# A nanobody against a PIN family toxin

The starting design was a nanobody set against a helical face of a putative PIN family toxin from Candidatus Omnitrophota. All structures and binding changes here were computed, not measured.

Target: MVRVFLDANVYFAGCYSAKGASALLLKLAVRKRLQVVASRLVLREAERNLHAKADRKALRVFHRFLETATPRILRTPSAKTLAAYETIIHPKDVPVLAAAVEAKVDYLVTLDRRHFFAPLVEARIKSPRILAPGDFLQEWLSR

Starting nanobody: EVQLVESGGGVVQPGGSLRLSCVASRIDDGLILVAWYRQTPGNQRDWLATILIADSTDYADSVKGRFTVSRDNAKNTVYLQMNSLRPEDTALYYCRDLISGYWGQGTLVTVSS

Residues are numbered sequentially along each chain, not by an antibody scheme. The binder's CDR1 lay against the target's Arg40, its CDR2 gathered around Glu47 and His63, and its CDR3 reached Leu66 and Glu67.

## Mutant 1

Alanine was put in place of Ile99, which rested on the target's Leu66. Computed against the starting design, the substitution was strongly positive for binding and was kept. Ala99 only grazed the target's Ile73, but the binder's Asp29 gained a salt bridge to Arg75. The smaller side chain may have let the nanobody settle better.

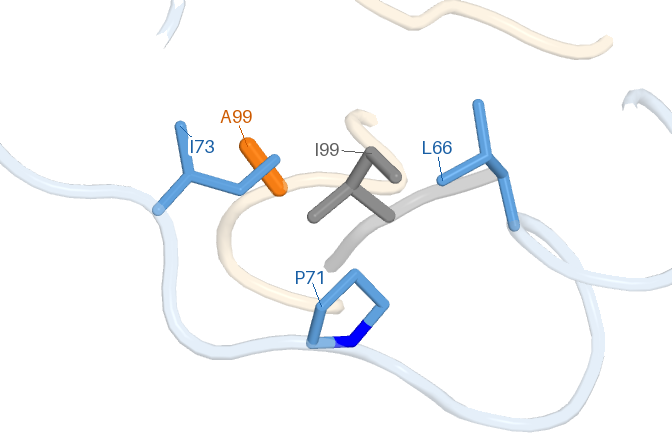
Alanine at 99 with target Leu66, Pro71 and Ile73 (old side chain gray, new orange, target blue). These views use one predicted model apiece and draw its polar contacts as dashes; the description keeps to bonds found in a majority of the models.

## Mutant 2

Tyrosine went in place of Asp28, which brushed the target's Arg75, and aspartate in place of Ser56, which hydrogen-bonded to its Glu47 and His63. Engineered into the running best, the pair was predicted to loosen binding greatly. Tyr28 found no lasting partner. Asp56 bonded to the target's His51 but brought negative charge beside Glu47, a likely source of repulsion.

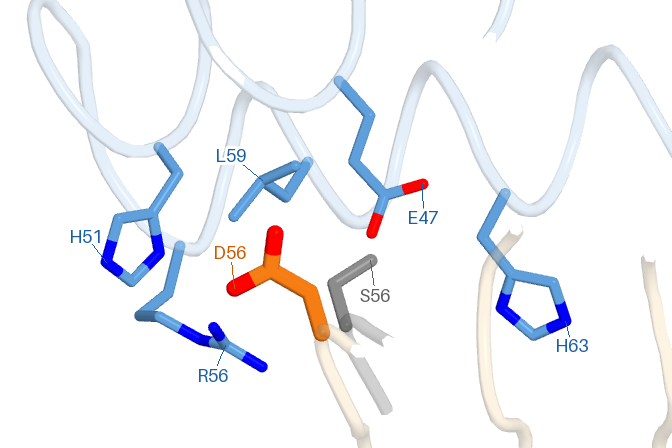
Aspartate at 56 with target Glu47, His51, Arg56, Leu59 and His63.

## Mutant 3

Tyrosine replaced Leu52, nestled among the target's Glu47, Phe62, His63 and Leu66, and serine replaced Asp55, whose backbone bonded to Glu47. Judged against the running best, the pair conferred sharply diminished predicted binding. The mutant could not be placed reliably; perhaps the ring was too bulky for leucine's niche.

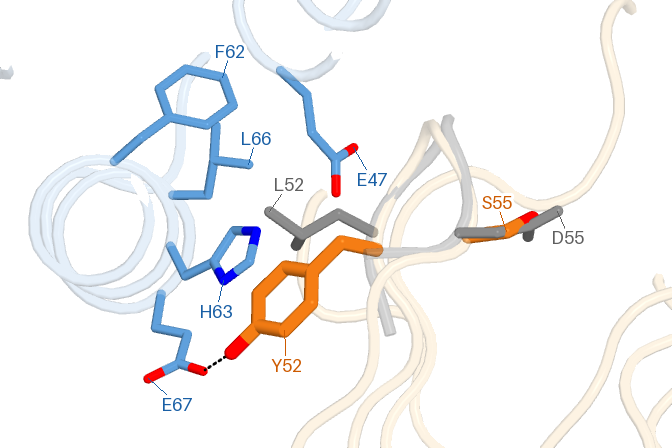
Tyrosine at 52 and serine at 55 with target Glu47, Phe62, His63, Leu66 and Glu67.

## Mutant 4

Leucine went in place of Ala54, which lay against the target's Glu47, and glutamine in place of Gly101, which had no stable contact. The predicted change in binding was an increase, and both were kept. Leu54 spread across the target's Arg44, Glu47 and Arg48, Gln101 reached Thr70, and the binder's Arg96 bonded to the backbone of Glu67. Either substitution could have helped by burying more surface.

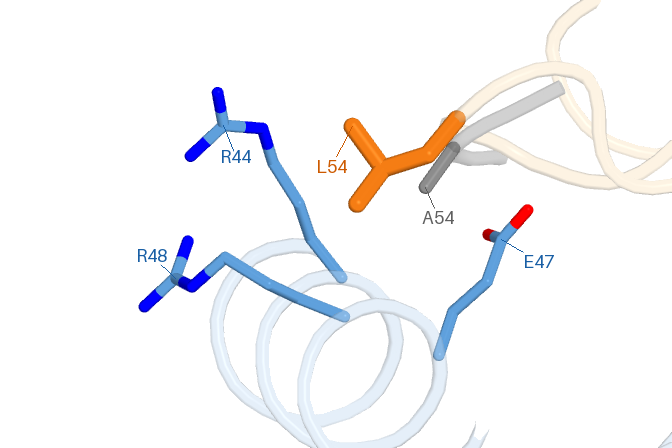
Leucine at 54 with target Arg44, Glu47 and Arg48.

## Mutant 5

Lysine replaced Asp29, salt-bridged to the target's Arg40 and Arg75, and arginine replaced Tyr59, whose backbone bonded to its Arg60. In simulations, the mutant bound about as favorably as the running best, which was retained. Lys29 faced Arg75's like charge, and Arg59 scarcely met Arg60. New salt bridges, from binder Asp61 to target Arg60 and binder Arg96 to target Glu67, may have compensated.

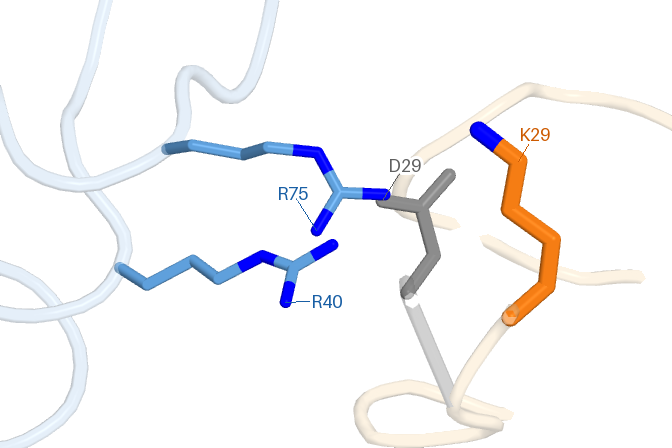
Lysine at 29 with target Arg40 and Arg75.

## Mutant 6

Aspartate went in place of Leu52, in its niche by the target's Phe62, and valine in place of Ile53, which lay on its Arg40, Leu43 and Arg44. Computed against the running best, the pair was strongly negative for binding. The nanobody shifted, Asp52 sat near the target's Glu47, and Val53 lost isoleucine's packing. Repulsion and lost nonpolar contact probably outweighed Asp52's new hydrogen bonds to the target's His51 and His63.

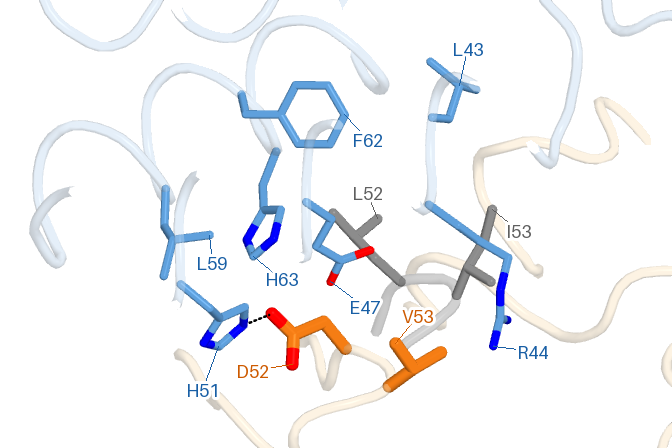
Aspartate at 52 and valine at 53 with target Leu43, Arg44, Glu47, His51, Leu59, Phe62 and His63.

## Mutant 7

Aspartate replaced Ile32, which leaned on the target's Arg40, and glycine replaced Asp55, by now only skimming its Glu47. Engineered into the running best, the pair tightened predicted binding and was carried forward. Asp32 added a salt bridge to Arg40, while Gly55 bonded through its backbone to Glu47. Both plausibly improved the charge match, one placing an acid beside a base, the other removing an acid from beside an acid.

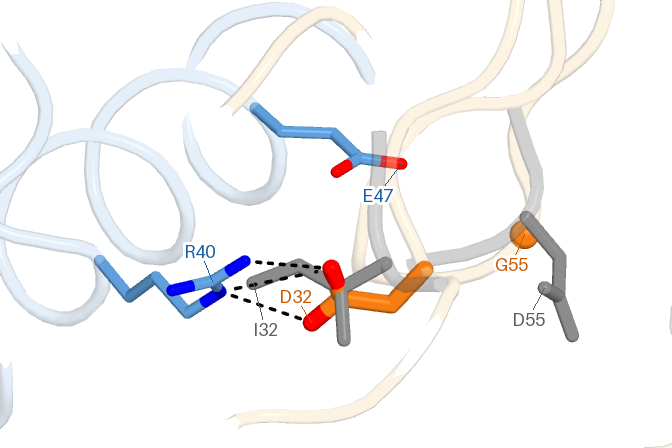
Aspartate at 32 and glycine at 55 with target Arg40 and Glu47.

## Mutant 8

Alanine went in place of Leu33, which lightly touched the target's Leu43, Leu66 and Ile73. Judged against the running best, it conferred greatly diminished predicted binding. No dependable arrangement emerged. Such light contacts hardly explain this, though leucine may have filled a hydrophobic space or supported CDR1.

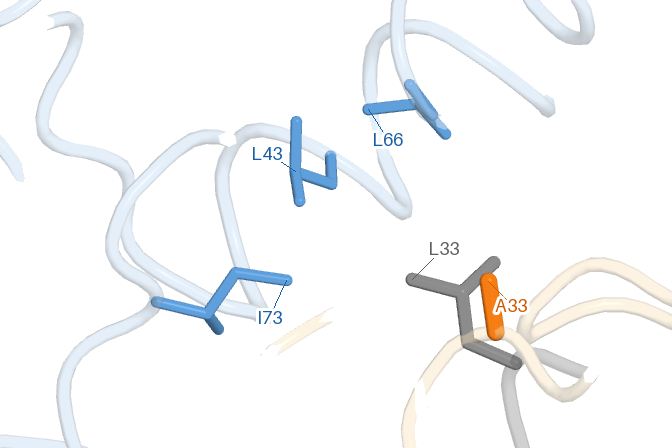
Alanine at 33 with target Leu43, Leu66 and Ile73.

## Mutant 9

Lysine replaced Leu52, neighbor to the target's Phe62 and Leu66, and threonine replaced Gln101, which lay on its Thr70. The predicted change in binding was a large decrease, and the complex's geometry became uncertain. Burying a charge in leucine's niche was a plausible cause, although threonine's share was unknown.

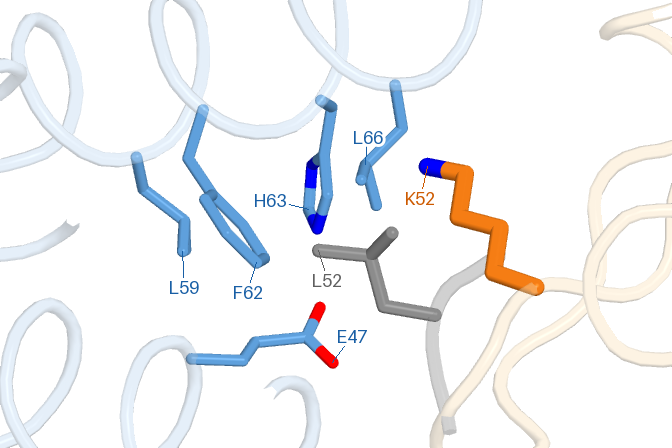
Lysine at 52 with target Glu47, Leu59, Phe62, His63 and Leu66.

## Mutant 10

Tyrosine went in place of Leu33, close to the target's Leu43 and Leu66, and isoleucine in place of Ala99, which now rested on its Ile73. In simulations, the mutant bound far less favorably than the running best. Tyr33 bonded to Leu43's backbone and Ile99 still met Ile73, but the binder's Ile53 left Arg40 and its Leu54 left Arg44. The added bulk may have unseated CDR2.

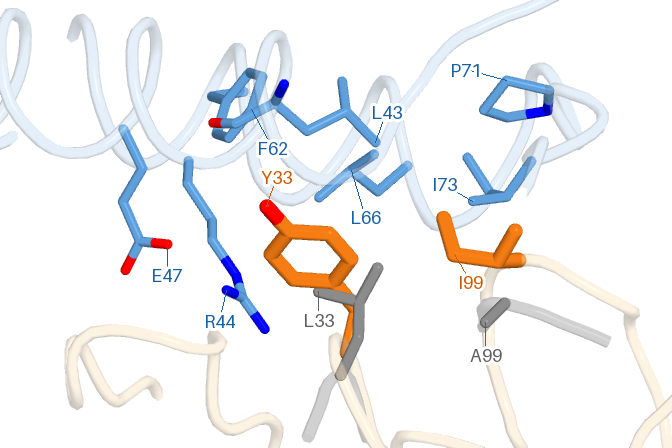
Tyrosine at 33 and isoleucine at 99 with target Leu43, Arg44, Glu47, Phe62, Leu66, Pro71 and Ile73.

## Mutant 11

Asparagine replaced Leu54, which covered the target's Arg44, Glu47 and Arg48. Computed against the running best, the substitution was strongly negative for binding, with no trustworthy placement. These charged residues have nonpolar stems, which leucine presumably suited better than a polar amide did.

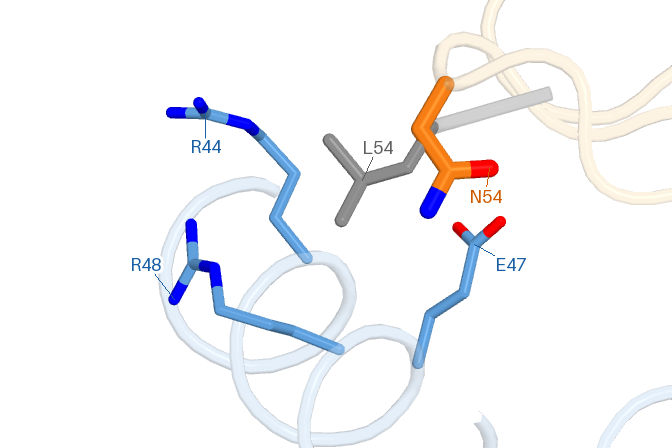
Asparagine at 54, overlaid on the earlier design's pose, with target Arg44, Glu47 and Arg48.

## Mutant 12

Arginine went in place of Ile53, which contacted the target's Arg40, Leu43 and Arg44 and bonded through its backbone to Glu47. Engineered into the running best, it loosened predicted binding. Arg53 retained only Arg44, a like charge, suggesting both repulsion and lost packing.

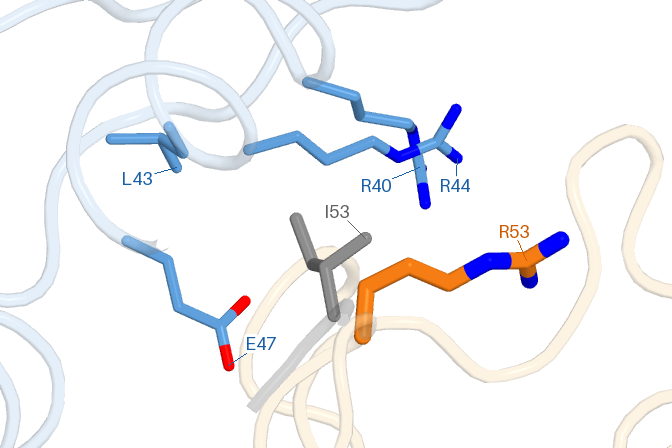
Arginine at 53 with target Arg40, Leu43, Arg44 and Glu47.

## Mutant 13

Proline replaced Thr50, which touched the target's His63, and glycine replaced Ser56, hydrogen-bonded to its Glu47. Judged against the running best, the pair conferred much diminished predicted binding, leaving the docking unresolved. Proline may have distorted the strand entering CDR2, and glycine lacked serine's hydroxyl.

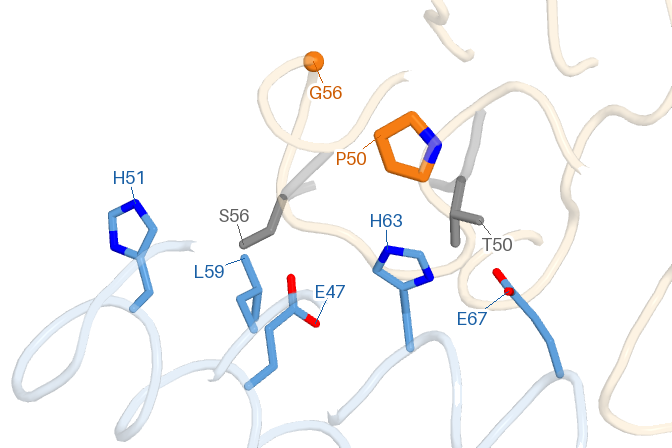
Proline at 50 and glycine at 56, overlaid on the earlier design's pose, with target Glu47, His51, Leu59, His63 and Glu67.

## Mutant 14

Glutamate went in place of Asp58, salt-bridged to the target's Arg60, and alanine in place of Leu98, which lay against its Glu67. The predicted change in binding was a steep decrease. Glu58 lost the bridge, Ala98 lost Glu67, and the binder's Asp28 parted from Arg75. Side-chain length may have mattered at either position.

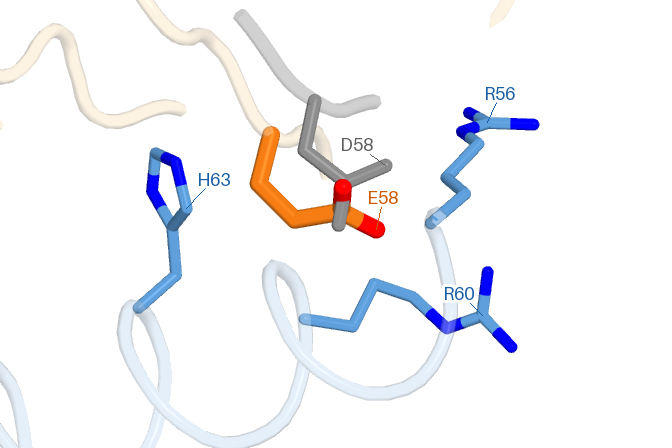
Glutamate at 58 with target Arg56, Arg60 and His63.

## Mutant 15

Isoleucine replaced Gly30, at the fringe of the target's Arg40, and leucine replaced Ile53, seated on its Arg40, Leu43 and Arg44. In simulations, the mutant bound about as favorably as the running best, which was retained. Ile30 stayed peripheral, and the binder's Asp28 lost Arg75. Leu53 reproduced isoleucine's contacts, as might be expected from its similar size and chemistry.

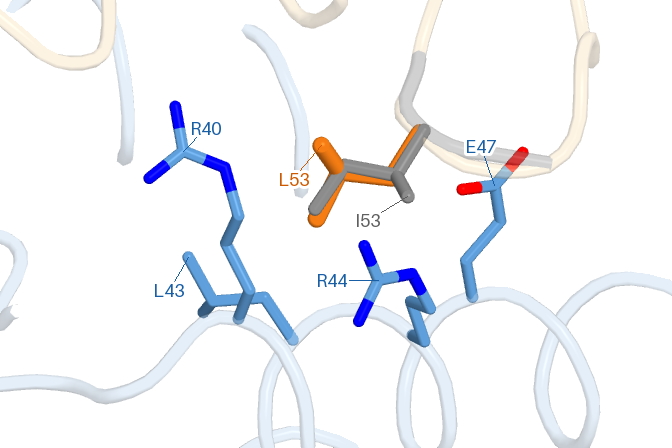
Leucine at 53 with target Arg40, Leu43, Arg44 and Glu47.

## What the predictions favor

The best design overall was mutant 7, carrying Asp32, Leu54, Gly55, Ala99 and Gln101. Its interface was modelled with confidence, and its predicted binding far exceeded that of the start.

Final nanobody: EVQLVESGGGVVQPGGSLRLSCVASRIDDGLDLVAWYRQTPGNQRDWLATILILGSTDYADSVKGRFTVSRDNAKNTVYLQMNSLRPEDTALYYCRDLASQYWGQGTLVTVSS

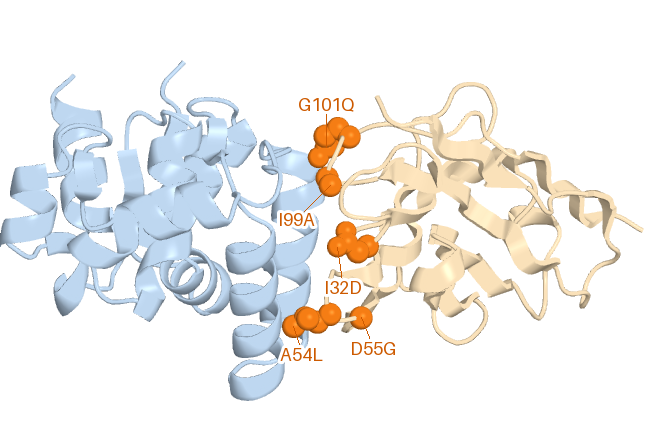
The final complex, with the target pale blue, the binder pale orange and side chains differing from the start as orange spheres.

The predictions favored a nonpolar core in the binder's CDR2: leucine at 52 and 54, and isoleucine or leucine at 53. Beside it, backbone groups from 53 to 56 and the Ser56 hydroxyl held the target's Glu47. Binder aspartates at 28, 29, 32 and 58 met the target's Arg75, Arg40 and Arg60, although Asp29 appeared replaceable. Leucine was preferred at binder position 33 and alanine at 99.

The predictions argued against polar Asn54, positive Arg53 and shrinking Leu33. Less certainly, since these substitutions came in pairs, they disfavored charge or a ring at 52, extra bulk at 33, and acids beside the target's Glu47.